# Reshaping an antibody interface against a DUF1653 protein

The target is a DUF1653 domain-containing protein from Cytophagales. Its binding site spreads across several strands and the loops beside them, and the binder is an antibody Fv.

Target sequence: MNQKDYLVKATNNKDYNIRLCEILATGSETEACDKIYIIYKTPEGEYLKRVKHFHPMSGAPDVTYEIISSKEFAHYQQQKLI

Starting binder: VH: EVQLVESGGGLIQPGGSLRLSCAASGFTFSSYVMSWVRQAPGKGLEWVSVIYLNGNTYYADSVKGRFTISRDNSKNTLYLQMSSLRAEDTAVYYCARDGMQAFRYWGQGTMVTVSS VL: DIQMTQSPFTLSASVGDRVTITCRASQSDENSHNWYQQKPGKAPKLLIYAALILASGVPSRFSGSESGTDFTLTISSLQPEDFATYYCQQSEDNIWTFGQGTKVEIK

Numbering runs sequentially along each chain. Binder residues are marked heavy or light, and all others belong to the target. Every structure and effect described here is computed rather than measured.

At the start, heavy CDR-H2 lies along the target loop from Pro56 to Gly59, CDR-H3 meets Cys33, Ile36 and Phe54, and light CDR-L2 rests on neighbouring strands. Each mutant is compared with the parent, the best design so far.

## 1. Heavy G99Q + M100F

Heavy G99Q + M100F is expected to raise affinity for the target. In CDR-H3, heavy Met100 touches Cys33, Ile36 and Phe54. The phenylalanine keeps the latter two and adds Ser28, Asp34 and Lys35, so a broad ring may cover this patch better. Heavy Gln99 grazes Thr30 and Asp34, where glycine made no lasting contact. Neither swap can be credited alone, and both enter the parent.

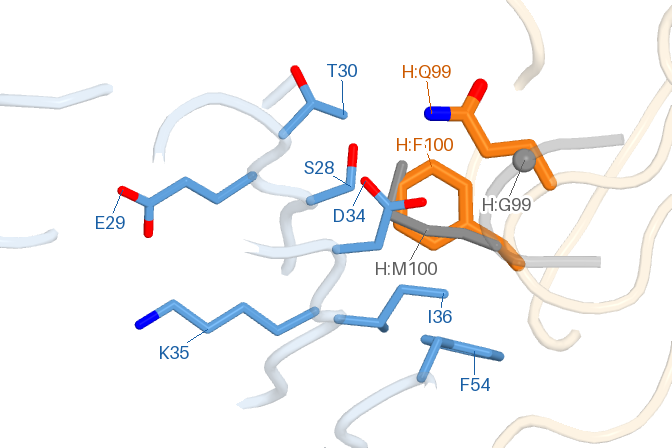
Heavy G99Q + M100F near target Ser28, Asp34, Lys35, Ile36 and Phe54, with old side chains gray, new ones orange and target residues blue. The close-ups each come from a single predicted structure, whose polar contacts are dashed; the discussion ignores those that don't recur across predictions.

## 2. Heavy N54T + F100Y

Heavy N54T + F100Y likely makes a far poorer binder than the parent. Heavy Asn54 normally lies against Met57 and Ser58, with a backbone hydrogen bond to Met57. Branched threonine could disturb that turn, or the tyrosine hydroxyl could crowd the patch around Ile36. The mutant has no reliable pose to distinguish these explanations, and the parent stays.

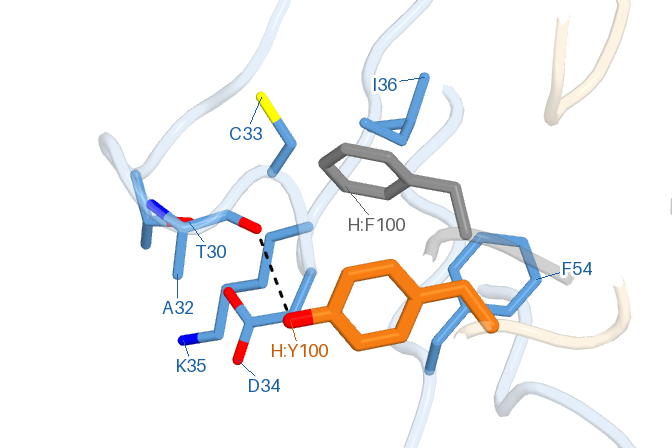
Heavy F100Y near target Asp34, Lys35, Ile36 and Phe54.

## 3. Heavy Y52I

Compared with the parent, heavy Y52I produces looser predicted binding. In CDR-H2, heavy Tyr52 spans Pro56, Ser58 and Gly59, whereas isoleucine reaches only Ser58. The pose shifts, and heavy Asn54 and Asn56 lose hydrogen bonds to the loop's backbone. The flat ring appears to hold its neighbours in register, and it is retained.

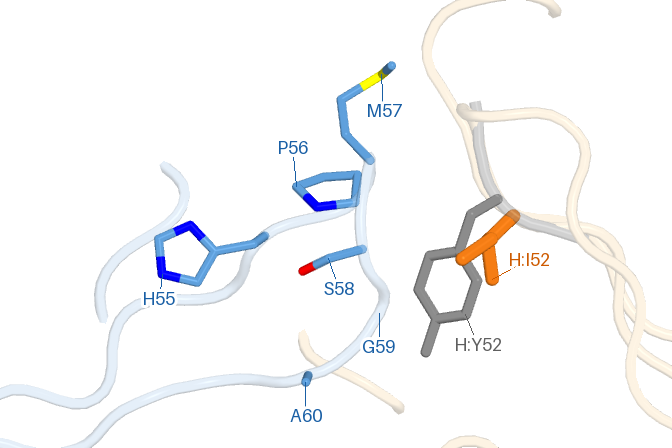
Heavy Y52I beside target Pro56, Ser58 and Gly59.

## 4. Light E30Q

With light E30Q, the antibody is predicted to bind about as well as the parent. In CDR-L1, light Glu30 forms a salt bridge with Arg50 and hydrogen bonds to Arg50, Lys52 and Tyr65. Glutamine only brushes Lys52, Pro61 and Val63, but light Asp29 takes over a bond to Tyr65, perhaps compensating. The salt bridge seems dispensable, though the swap is not adopted.

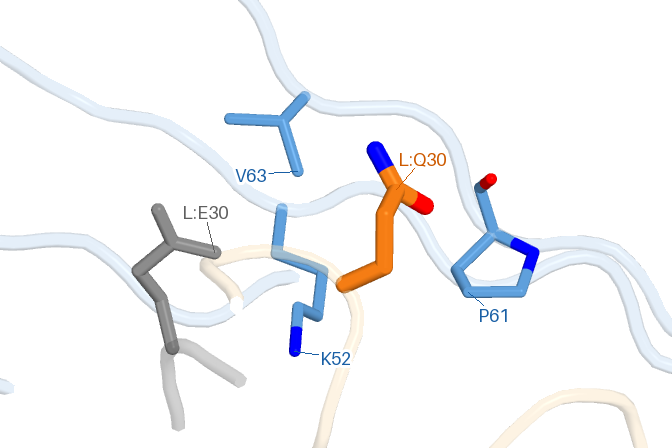
Light E30Q near target Lys52, Pro61 and Val63, with the old binder laid onto the new pose.

## 5. Heavy Y52D + light N31Y

Introducing heavy Y52D + light N31Y sharply lowers predicted affinity. Aspartate replaces the ring on the Pro56 loop with a small charged group. Tyrosine adds bulk where light Asn31 touches Ile38 and hydrogen-bonds to Arg50 and Lys52. No dependable pose emerges, either swap could be responsible, and both are dropped.

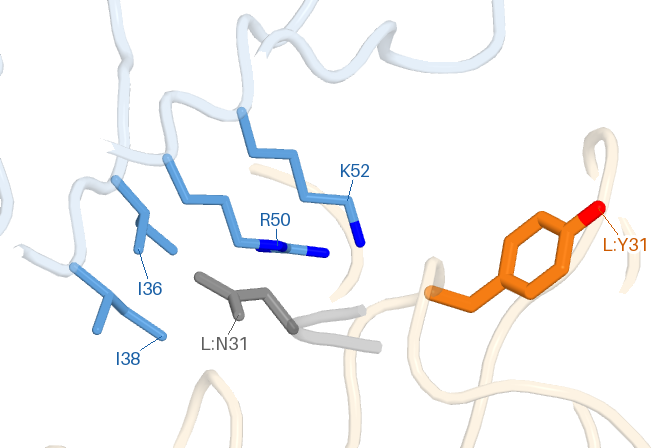
Light N31Y near target Ile38, Arg50 and Lys52, with the mutant laid onto the earlier design's pose.

## 6. Heavy F100Q

Heavy F100Q is expected to lower affinity. Glutamine still touches Ile36 and Phe54 and hydrogen-bonds to the Cys33 backbone, but gives up Ser28, Asp34 and Lys35. Light Tyr49 also loses its hold on Ser28. The new polar bond apparently cannot replace the ring's broad packing, so phenylalanine stays.

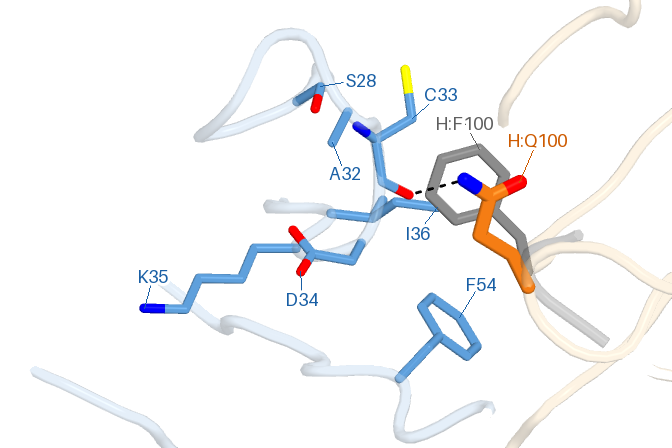
Heavy F100Q among target Ser28, Cys33, Ile36 and Phe54.

## 7. Heavy Y52N + N54S

Heavy Y52N + N54S is likely a much weaker binder than the parent. Both swaps shorten side chains that lie along Pro56 to Gly59, plausibly leaving that loop poorly supported. The mutant cannot be placed with confidence, so their separate effects are unknown. Neither is kept.

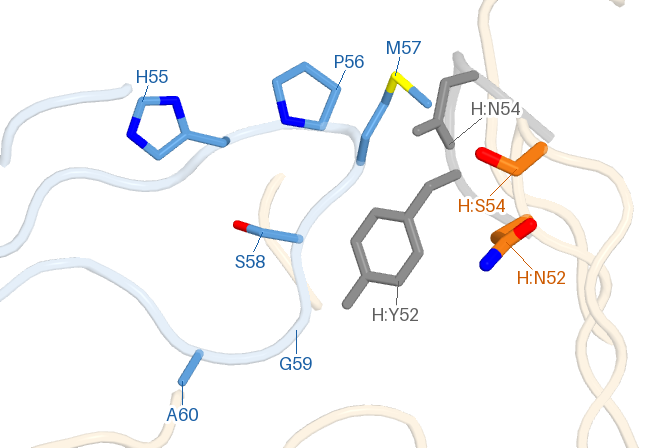
Heavy Y52N + N54S along the target loop from His55 to Ala60.

## 8. Heavy Y52H + Y58H

Against the parent, heavy Y52H + Y58H gives looser modelled binding. Of the residues that heavy Tyr52 covers, histidine retains only Gly59. The faint contact between heavy Tyr58 and target Ser58 disappears, as does a hydrogen bond from light Asn94 to the Ala60 backbone. The smaller rings probably cover too little of the loop, and both tyrosines remain.

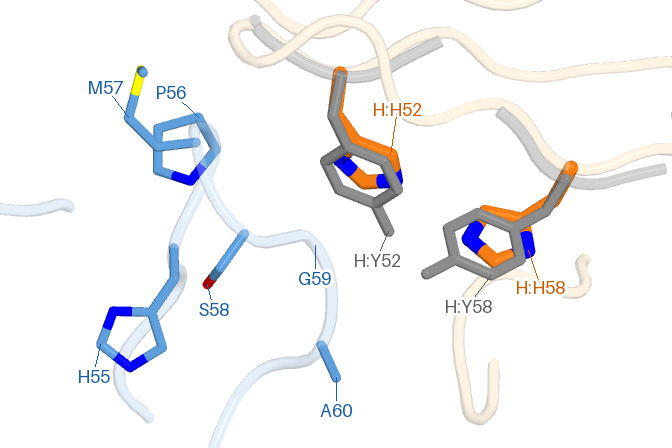
Heavy Y52H + Y58H near target Pro56, Ser58 and Gly59.

## 9. Light Q27Y

With light Q27Y, the antibody is predicted to bind more tightly. Light Gln27 in CDR-L1 has no persistent contact, while tyrosine reaches the helical residues Asp5, Tyr6 and Ile18. Nearby, light Asp29 gains contact with Val63 and hydrogen bonds to Lys52 and Tyr65. The large ring seems to extend the interface onto unused surface. This mutant becomes the parent.

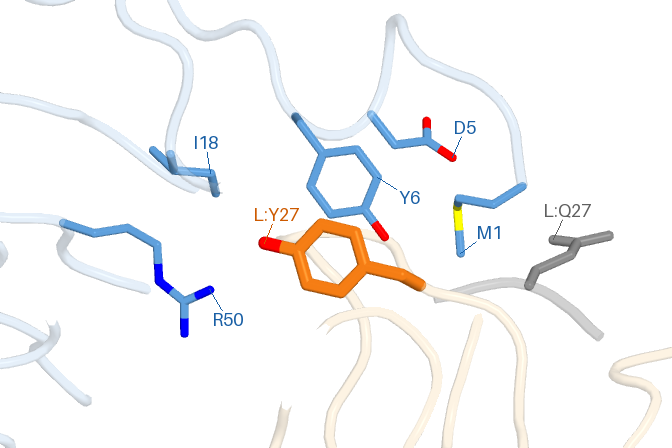
Light Q27Y near target Asp5, Tyr6 and Ile18, with the old binder laid onto the new pose.

## 10. Heavy Y52H

Introducing heavy Y52H alone lowers predicted affinity. Histidine hydrogen-bonds to the Pro56 backbone but lacks tyrosine's packing along the loop. Heavy Asn56 loses its bond to Ser58, and heavy Gln99 loses its bond to Asp34. As with isoleucine, coverage seems to be what is missing, and tyrosine is kept.

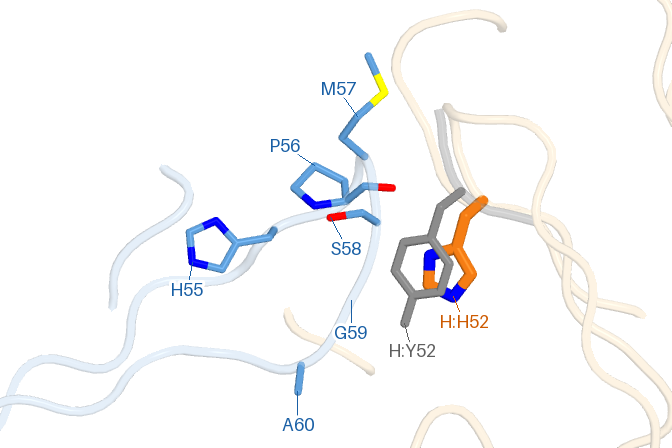
Heavy Y52H beside target Pro56, Ser58 and Gly59.

## 11. Light E30K

Light E30K is expected to raise affinity. In the current parent, light Glu30 only skims Lys52, Pro61, Asp62 and Val63, and lysine is similarly peripheral. Reversing the charge near Asp62 might help, but Lys52 is also close, and the contacts do not explain the gain. The swap joins the parent.

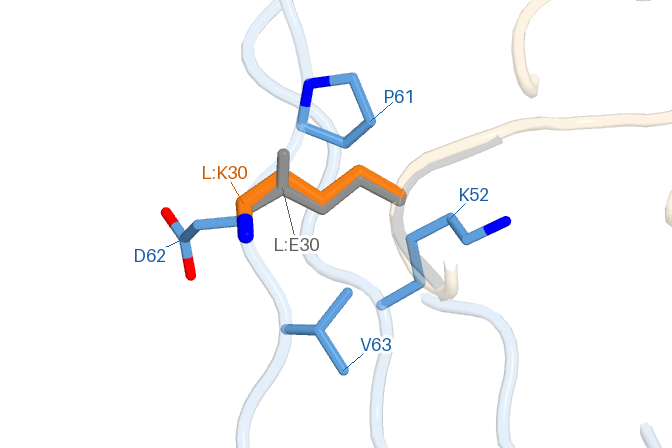
Light E30K near target Lys52, Pro61, Asp62 and Val63.

## 12. Light A50L

Light A50L likely makes a far poorer binder. Alanine and leucine at this CDR-L2 position both touch Ile36, but with leucine, heavy Gln99 loses Asp34 and heavy Phe100 loses Ser28. New contacts with Cys33 and Ile82 do not make up the difference. The extra bulk may wedge the neighbouring CDR-H3 out of place, and the swap is discarded.

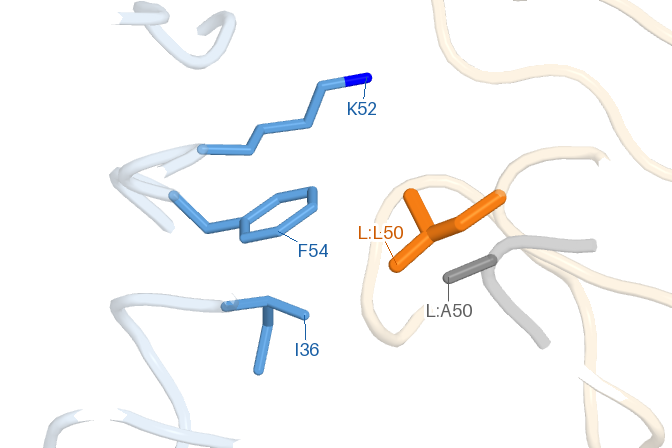
Light A50L near target Ile36, Lys52 and Phe54.

## 13. Heavy Y52S + light D29M

Relative to the parent, heavy Y52S + light D29M produces much looser predicted binding. Serine removes the ring from the Pro56 loop. Methionine replaces light Asp29, which lies against Val63 and Tyr65 and hydrogen-bonds to the latter. Either loss could matter, and there is no credible pose to consult. The parent is unchanged.

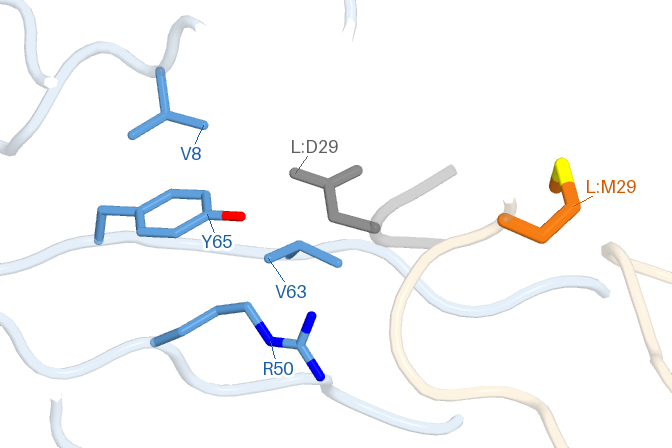
Light D29M near target Val63 and Tyr65, with the mutant laid onto the earlier design's pose.

## 14. Light A50G

With light A50G, the antibody is predicted to bind more tightly than the parent. Removing the methyl group leaves only a glancing contact with Ile36, so added packing is not the explanation. Together with the leucine result, this suggests that space here is tight, although glycine's backbone freedom could also help. Glycine is carried forward.

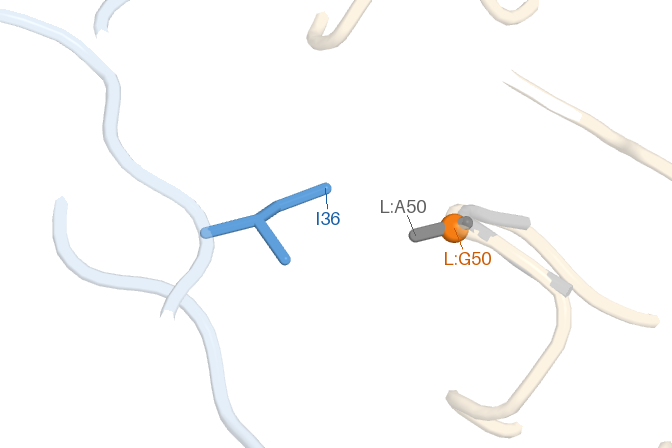
Light A50G beside target Ile36.

## 15. Light D29L

Introducing light D29L greatly lowers predicted affinity. Light Asp29 hydrogen-bonds to Tyr65 and, through its backbone, to Lys52. Leucine is similar in shape but makes neither bond, merely brushing Val8, Arg50, Val63 and Tyr65. Light Tyr27 also slips off Tyr6. The aspartate probably anchors CDR-L1, and it stays.

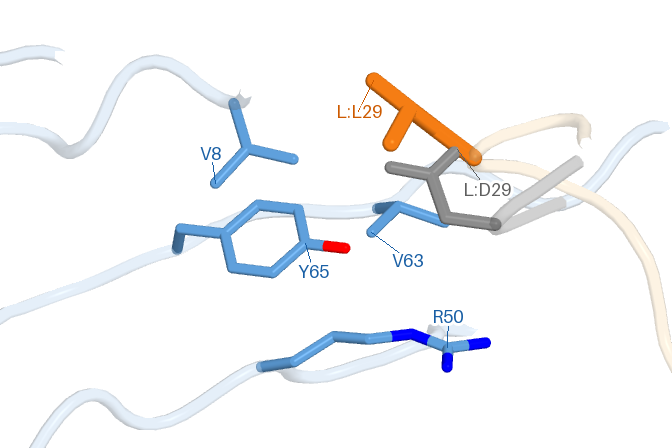
Light D29L among target Val8, Arg50, Val63 and Tyr65.

## 16. Heavy V33W + F100T

Heavy V33W + F100T is expected to reduce affinity substantially. In CDR-H1, tryptophan keeps valine's contact with Pro56, bonds to its backbone and reaches Ser58. However, heavy Tyr52 loses Pro56, and heavy Asn54 loses its backbone bond to Met57. Heavy Thr100 touches only Cys33 and Phe54. Crowding at one site and underfilling at the other may both contribute, and neither swap is retained.

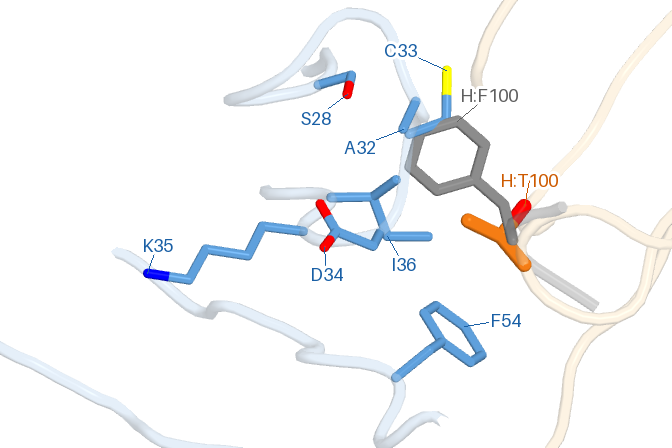
Heavy F100T near target Cys33, Ile36 and Phe54.

## 17. Light N94P

Light N94P is likely a much poorer binder than the parent. In CDR-L3, light Asn94 rests on Ala60 and hydrogen-bonds to its backbone. Proline cannot donate a hydrogen bond and makes no stable contact. Heavy Tyr52 also loses Pro56, and heavy Asn56 its bond to Ser58, suggesting that the two chains grip this loop cooperatively. Asparagine remains.

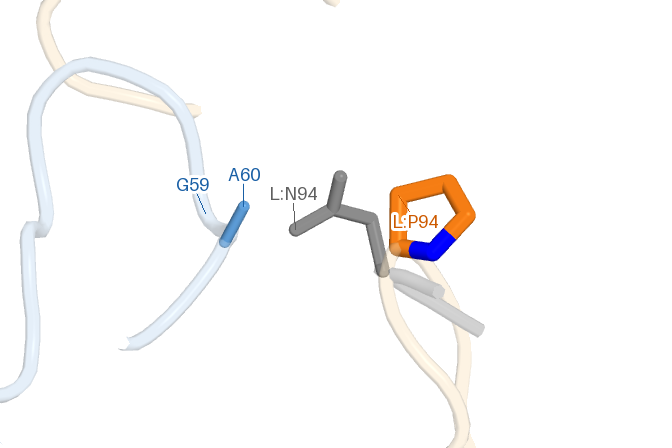
Light N94P beside target Gly59 and Ala60.

## The resulting design

The best design is mutant 14, which carries heavy G99Q + M100F and light Q27Y + E30K + A50G. It is predicted to bind far better than the starting antibody, with moderate confidence in the modelled interface.

Final binder: VH: EVQLVESGGGLIQPGGSLRLSCAASGFTFSSYVMSWVRQAPGKGLEWVSVIYLNGNTYYADSVKGRFTISRDNSKNTLYLQMSSLRAEDTAVYYCARDQFQAFRYWGQGTMVTVSS VL: DIQMTQSPFTLSASVGDRVTITCRASYSDKNSHNWYQQKPGKAPKLLIYGALILASGVPSRFSGSESGTDFTLTISSLQPEDFATYYCQQSEDNIWTFGQGTKVEIK

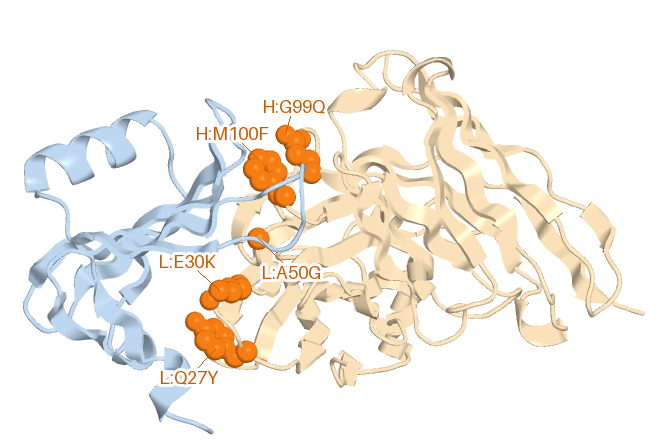
The whole final complex, with the target pale blue, the binder pale orange and side chains that differ from the start as orange spheres.

## What this target wants from a binder

Along the loop from Pro56 to Ala60, the predictions favor a broad ring at heavy Tyr52, supported by hydrogen bonds to the target backbone from heavy Leu53, Asn54 and Asn56 and light Asn94. At the patch around Ile36 and Phe54, they favor a nonpolar aromatic at heavy 100, with heavy Gln99 bonding to Asp34 beside it. Light 50, which also faces Ile36, does best with no side chain.

In CDR-L1, the predictions favor tyrosine at light 27 to reach Asp5 and Tyr6, and aspartate at light 29 to bond with Tyr65. Light 30 does better with lysine than glutamate, for reasons that remain unclear.

The predictions argue against smaller side chains at heavy 52 or 100, bulk at light 50, leucine at light 29 and proline at light 94. At heavy 52 and 100 especially, a new hydrogen bond is not expected to repay the loss of broad packing.